Designing a minibinder against mitochondrial ATP synthase subunit delta

The target is the delta subunit of mitochondrial ATP synthase from Mycena citricolor.

Target sequence: MASLRLVASAVRRAPAALSLGKRGYAEASDKIKLSLALPHQSIFSSADVVQVNICAATGDMGILANHVPSVEPLRAGVVEVIESSGSKKWFVSGGFATVHPGNKLTVNVVEAAPLEEFSPEAIRTNLQEALRVAGGNGSEEDKLEARIEADVYEALQHAVASK

The site combines strands and loops, which present target residues such as P39, P73, G94, F96 and V110, with a helical stretch bearing E145, R147, I148 and D151.

The binder is a helical protein of 73 residues with this starting sequence: PSPEERAEMLEAMAEAYDALADLVEARGPDDPASKEGAKQFLAANLRFHRGELSPEEQEEIMRELAEEFKALQ

Predicted structure:
Amino acid sequence: MASLRLVASAVRRAPAALSLGKRGYAEASDKIKLSLALPHQSIFSSADVVQVNICAATGDMGILANHVPSVEPLRAGVVEVIESSGSKKWFVSGGFATVHPGNKLTVNVVEAAPLEEFSPEAIRTNLQEALRVAGGNGSEEDKLEARIEADVYEALQHAVASK
Amino acid sequence: PSPEERAEMLEAMAEAYDALADLVEARGPDDPASKEGAKQFLAANLRFHRGELSPEEQEEIMRELAEEFKALQ
Repeated sequence: MASLRLVASAVRRAPAALSLGKRGYAEASDKIKLSLALPHQSIFSSADVVQVNICAATGDMGILANHVPSVEPLRAGVVEVIESSGSKKWFVSGGFATVHPGNKLTVNVVEAAPLEEFSPEAIRTNLQEALRVAGGNGSEEDKLEARIEADVYEALQHAVASK
Repeated sequence: PSPEERAEMLEAMAEAYDALADLVEARGPDDPASKEGAKQFLAANLRFHRGELSPEEQEEIMRELAEEFKALQ
């Protein structure tokens, strides 16, 4: 047991130090741990980032530290990863995001590429072809496939124009 | 949709994604089965976001895809 005389004034401070609040303030992070993955590749693996912006089914969302746990289906659109050093934009074709307890975010998508890798001219050409097929007289399977492609190219065209 | 319906749909989507990831790992991303699986997942995703599928229909489709992907590994 600590000495009451010296520790009387220090004990008043030491009981505050004896408080078990060390856990509560030890790592009040302003960062989140991001894992962004494709079925065959990891783009980010538990990376410290400031914010991630996603295109959720209910609308665009920003995920920062202390976001409530959530699972969000993703539309084709931009995932923006904001790091301390800058931001990077990835176009993703769809998937879902899971906000875990403890400032952890997992984003699982089917396809992804850096937004700057896309040619606006190639997007326009592929979009027009997909629209032609989707509106044509082909099989229902071919038209469905073309509609999926057209929706992705439309989202991509919008993303490149808004960059 | 009820919280239970949303949760069941999301669980099925996660299961289908995990099965797709296992299929792609087993066969590679360029294998026709892997490419077709990715297209099927995205087709259901698109239809859901366009309002063409209820959460229950999406759940059913995703559970069927998960089984198909597991069978193709």

All structures and binding outcomes here are computed, and none are measured. Each variant mutates the working design, meaning the best binder so far, and is compared with it.

Should A to R at position 38 be expected to boost binding? Yes, a boost is likely. In the binder's second helix, alanine only grazes target V110, whereas arginine rests against it, probably because its long hydrocarbon stem spans the gap. Binder L20 also gains contact with target P39, while binder L42 loses target G94. This variant becomes the working design.

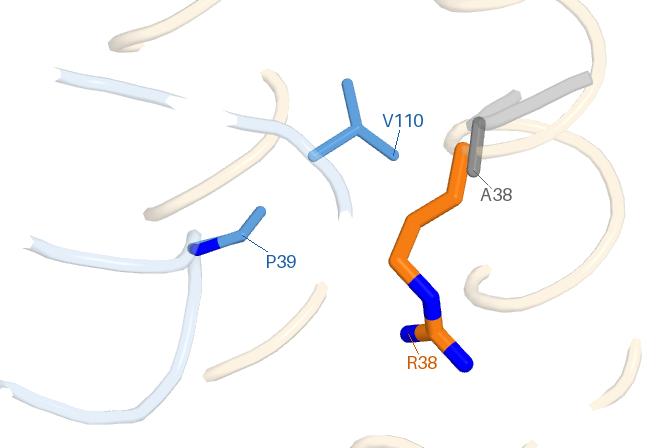
A to R at position 38, with the old side chain gray, the new one orange, and target P39 and V110 blue. Here and below, any dashes link polar atoms that lie close in one sampled model; the text goes by what most predictions agree on, which may be fewer bonds.

How does predicted affinity change with A to I at position 14 and N to L at position 45? It rises. In the first helix, isoleucine keeps alanine's contact with target F96. In the second, leucine trades a hydrogen bond to the backbone of target L74 for packing against target G94 and G95. Both may bury more nonpolar surface, though neither can be credited alone. Both carry forward.

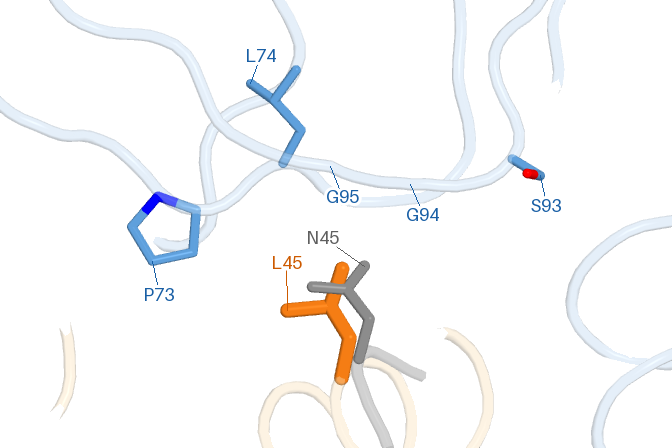
N to L at position 45, with target L74, G94 and G95.

What happens to binding with E to S at position 36? It probably stays level. The second-helix glutamate lies near the like charge of target E141, while serine makes no lasting contact. That repulsion apparently costs little, and the working design keeps E36.

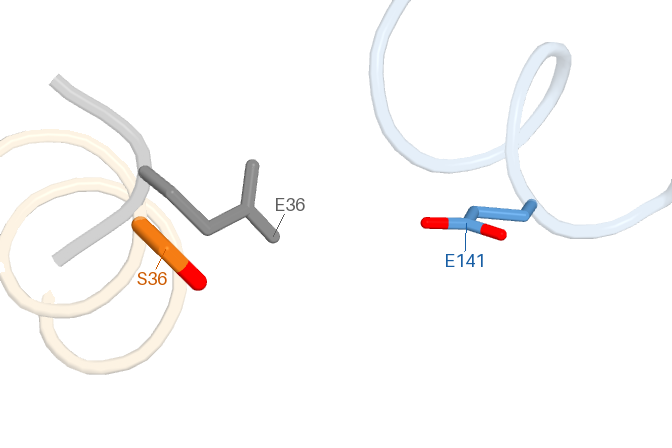
E to S at position 36, with target E141.

Does I to Q at position 14, with R to F at position 50, improve on the working design? No, predicted binding declines sharply. Glutamine still meets target F96 but sets a polar amide against its ring. Phenylalanine, in the second helix, touches target D151 without arginine's salt bridge. Binder M13, A43 and H49 also lose packing. Either mutation could be responsible, and neither is kept.

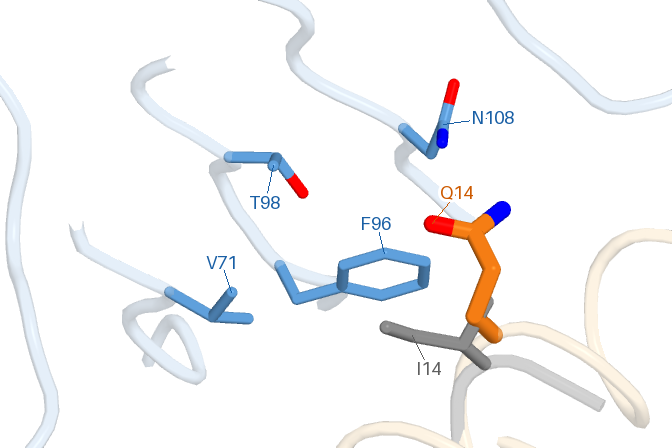
I to Q at position 14, with target V71, F96, T98 and N108.

What is the verdict on L to A at position 20? It is predicted to be highly detrimental. This first-helix leucine only brushes target P39, yet with alanine the binder cannot be placed reliably on the target. So slight a contact does not explain the loss; leucine may support the binder's own fold. L20 stays.

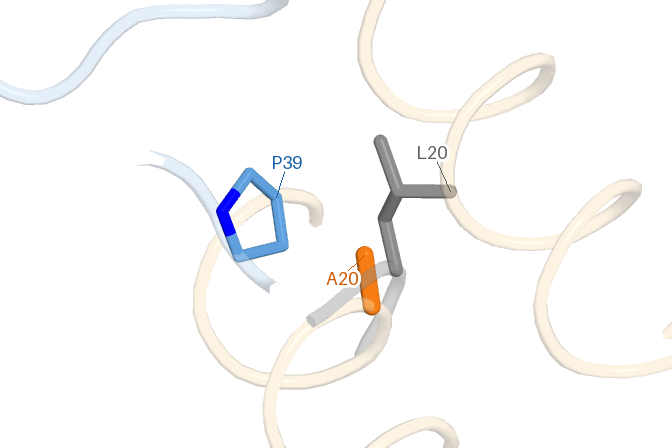
L to A at position 20, with target P39.

Is L to Y at position 42 likely to boost binding? No, expect a decline. The second-helix leucine lies against target S93 and G94. Tyrosine keeps these, reaches target A76, I148 and V152, and hydrogen bonds to target D151. The added contacts do not explain the decline, though the larger ring may fit awkwardly. L42 is retained.

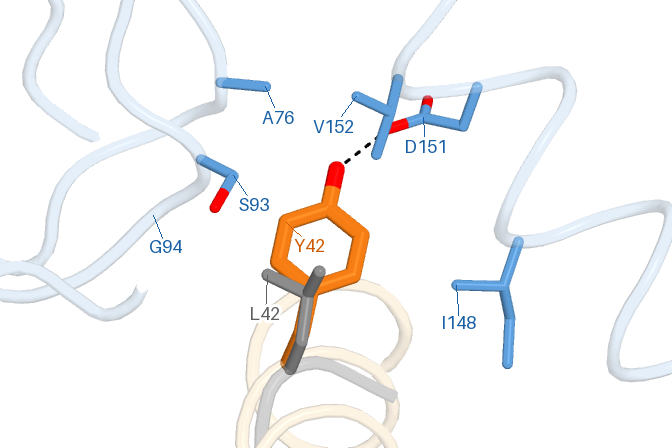
L to Y at position 42, with target A76, S93, G94, I148, D151 and V152.

What does V to A at position 24 do to predicted affinity? It holds steady. The first-helix valine sits against target P39 and H40, which alanine scarcely reaches. Binder L20 gains contact with target P39 and may compensate. The mutation is not adopted.

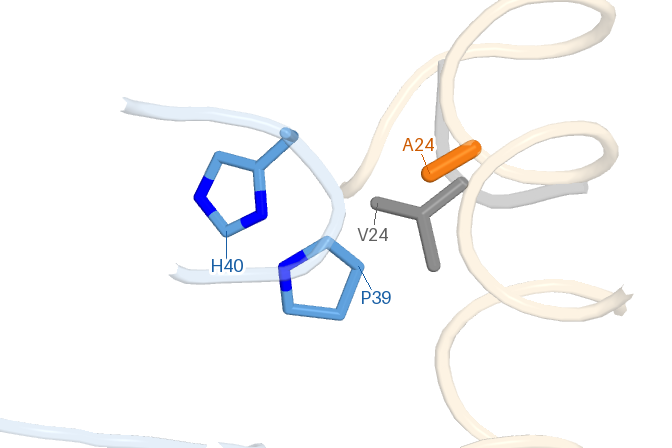
V to A at position 24, with target P39 and H40.

What happens when the binder carries R to Q at position 47? Binding probably stays level. Neither side chain consistently reaches the target from this second-helix position, so its charge seems unimportant to the interface. R47 remains.

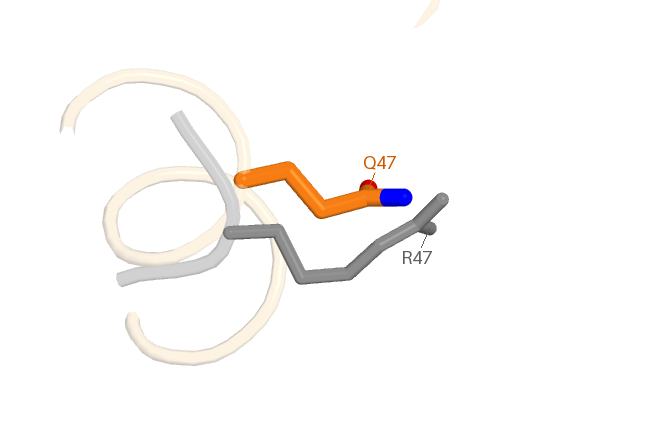
R to Q at position 47, with no target residue near enough to draw.

Compared with the working design, does L to K at position 10 improve binding? No, predicted binding is on a par. The first-helix leucine contacts target V71 and P73. Lysine loses the proline but keeps the valine and hydrogen bonds to its backbone, as binder R6 gives up its own bond there. These changes may cancel, and L10 stays.

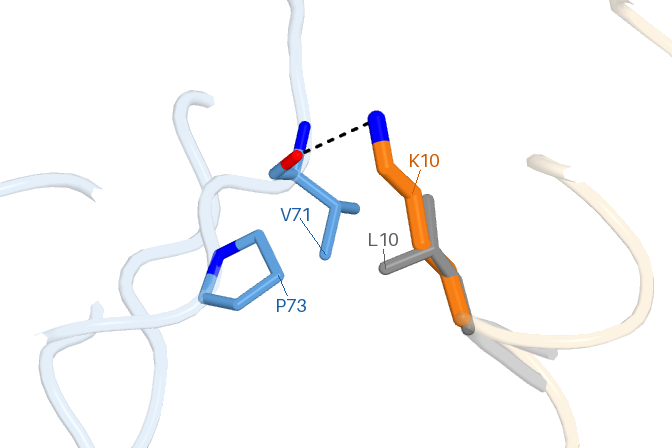
L to K at position 10, with target V71 and P73.

What is the verdict on R to Q at position 47 plus P to D at position 55? The prediction is neutral. Neither position 47 nor position 55, in the third helix, holds a target contact before or after. Binder R6 loses its hydrogen bond to the backbone of target V71 at no evident cost. Neither mutation carries forward.

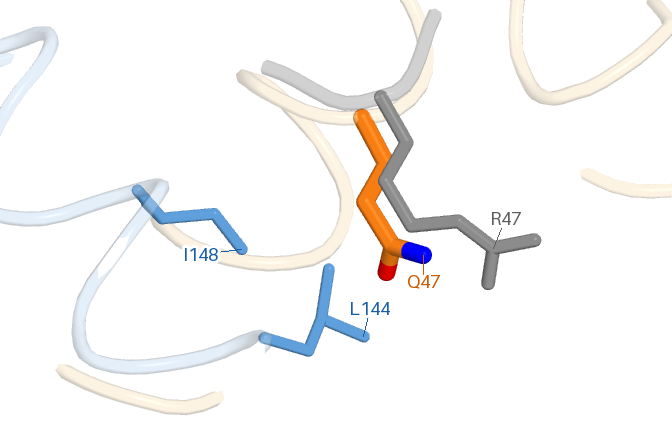
R to Q at position 47, with target L144 and I148.

Should A to V at position 43 boost binding? No, expect no change. Both side chains meet target I148 from the second helix, and binder R47 now touches target L144. Alanine seems sufficient and is kept.

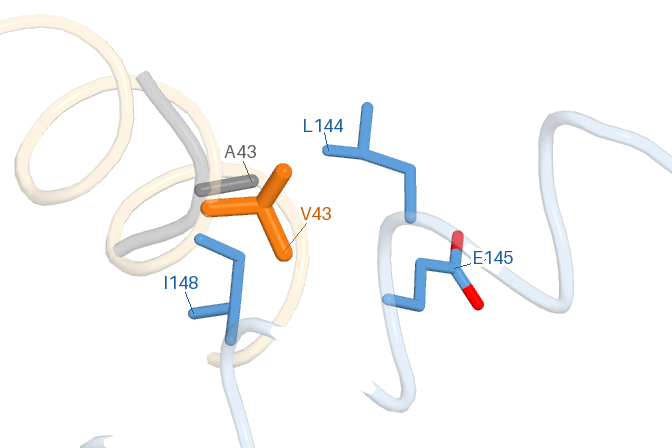
A to V at position 43, with target L144, E145 and I148.

How does predicted affinity respond to S to A at position 34 and H to N at position 49? It holds steady. Both are in the second helix, where position 34 has no stable target contact either way. Histidine lies against target A57, P73, L74 and R75. Asparagine packs only against target A57 but preserves the hydrogen bond to the backbone of target L74, which may be the more useful feature. The working design is unchanged.

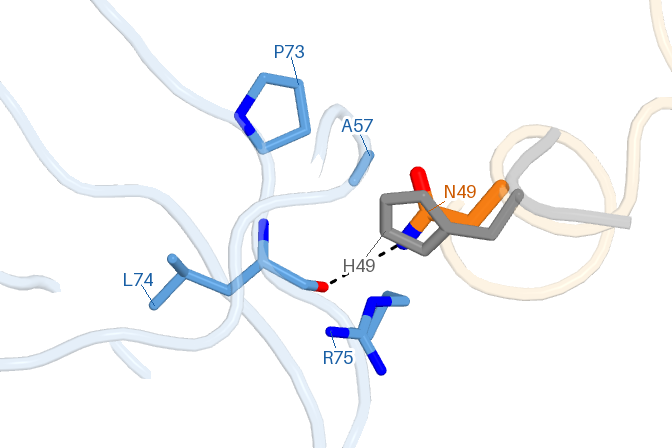
H to N at position 49, with target A57, P73, L74 and R75.

What happens to binding with A to F at position 21 and R to I at position 38? It probably deteriorates greatly. Phenylalanine, in the first helix, meets target P39 as alanine does, while isoleucine keeps target V110 and adds target E111. However, binder Y17 loses its hydrogen bond to the backbone of target A37, and binder V24 loses target H40. The bulky ring may displace the helix, but the two effects cannot be separated. Both mutations are dropped.

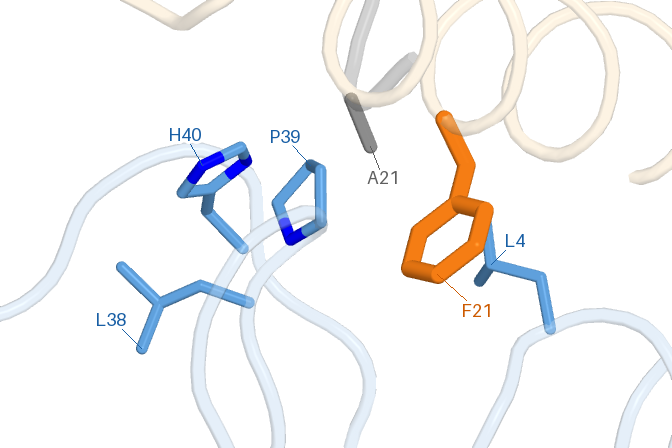
A to F at position 21, with target L38, P39 and H40.

Does P to Y at position 29 improve on the working design? No, modelled binding is comparable. Either residue touches target H40 from a binder loop. Binder Y17 gains target V110 while binder A43 loses target I148, with no apparent net benefit. P29 stays.

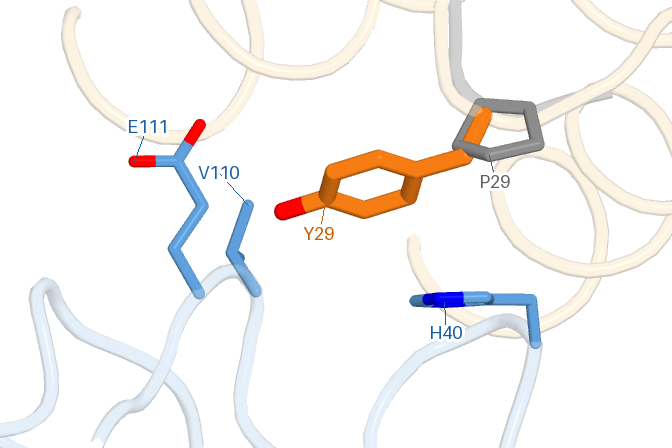
P to Y at position 29, with target H40, V110 and E111.

What is the verdict on L to S at position 42 with H to Y at position 49? The pair is predicted to be strongly detrimental. Tyrosine preserves histidine's contacts, including the backbone hydrogen bond. Serine gives up leucine's packing against target S93 and G94 and only skims target S93 and V110. That loss is the likelier cause, although tyrosine's bulk may contribute. Neither is kept.

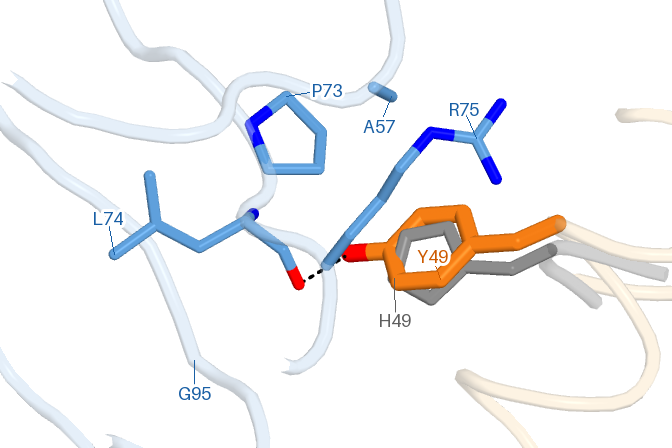
H to Y at position 49, with target A57, P73, L74 and R75.

Should R to Y at position 6 and R to K at position 50 boost binding? No, expect about the same. In the first helix, tyrosine loses arginine's salt bridge to target E72 and hydrogen bond to target V71, and hardly reaches target P73. Lysine keeps the salt bridge to target D151 and no longer sits against the positive target R147, which may offset those losses. Both arginines remain.

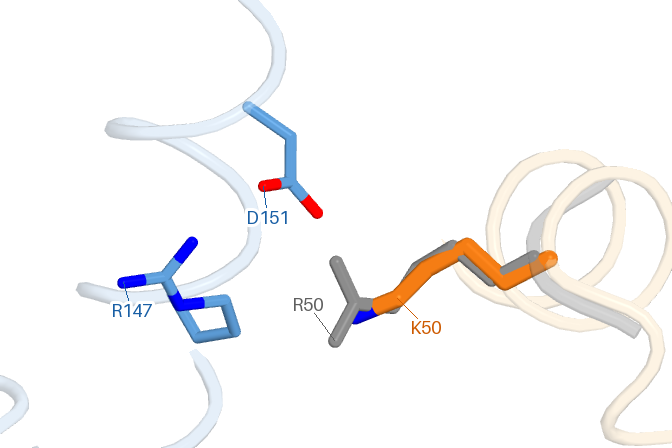
R to K at position 50, with target R147 and D151.

How does K to H at position 39 change predicted affinity? It holds steady. Histidine keeps this second-helix position against target E145 but forms no salt bridge, suggesting that lysine's charge pairing adds little. K39 is retained.

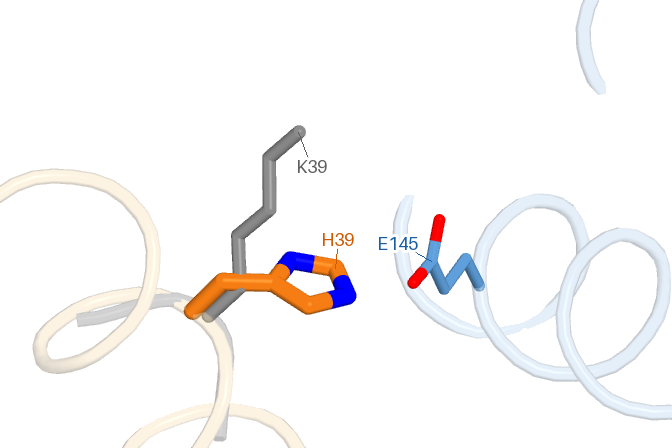
K to H at position 39, with target E145.

The best design overall carries A to I at position 14, A to R at position 38 and N to L at position 45. It is predicted to bind far better than the start, with a confidently modelled interface.

Final sequence: PSPEERAEMLEAMIEAYDALADLVEARGPDDPASKEGRKQFLAALLRFHRGELSPEEQEEIMRELAEEFKALQ

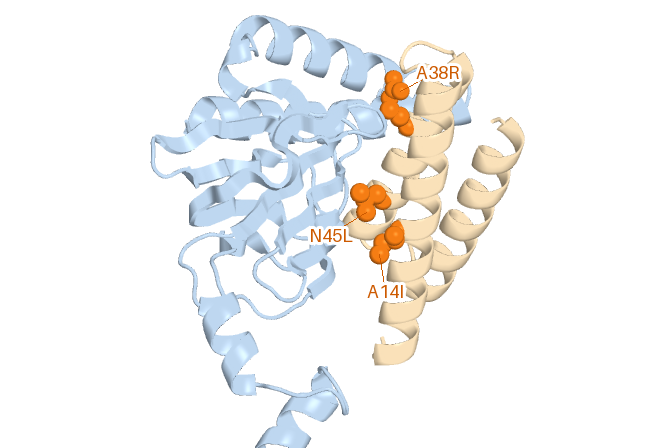
The final complex, with the target pale blue, the binder pale orange and the mutated side chains as orange spheres.

The predictions favor a largely nonpolar face spread over two binder helices. On the first, I14 and Y17 cover target F96, Y17 hydrogen bonds to the backbone of target A37 and V109, and a small A21 meets target P39. On the second, a long R38 reaches target V110, and leucines 42 and 45 lie over the target loop from S93 to G95. Alongside, the favored designs keep a side chain at 49 that hydrogen bonds to the backbone of target L74, and a positive one at 50 for target D151.

The predictions argue against alanine at binder position 20 or tyrosine at 42. With less certainty, because these mutations come in pairs, they also disfavor a polar residue at 14, a bulky one at 21, a small polar one at 42 and loss of the charge at 50. Adjusting charges at 36, 39 or 47 brings no predicted gain.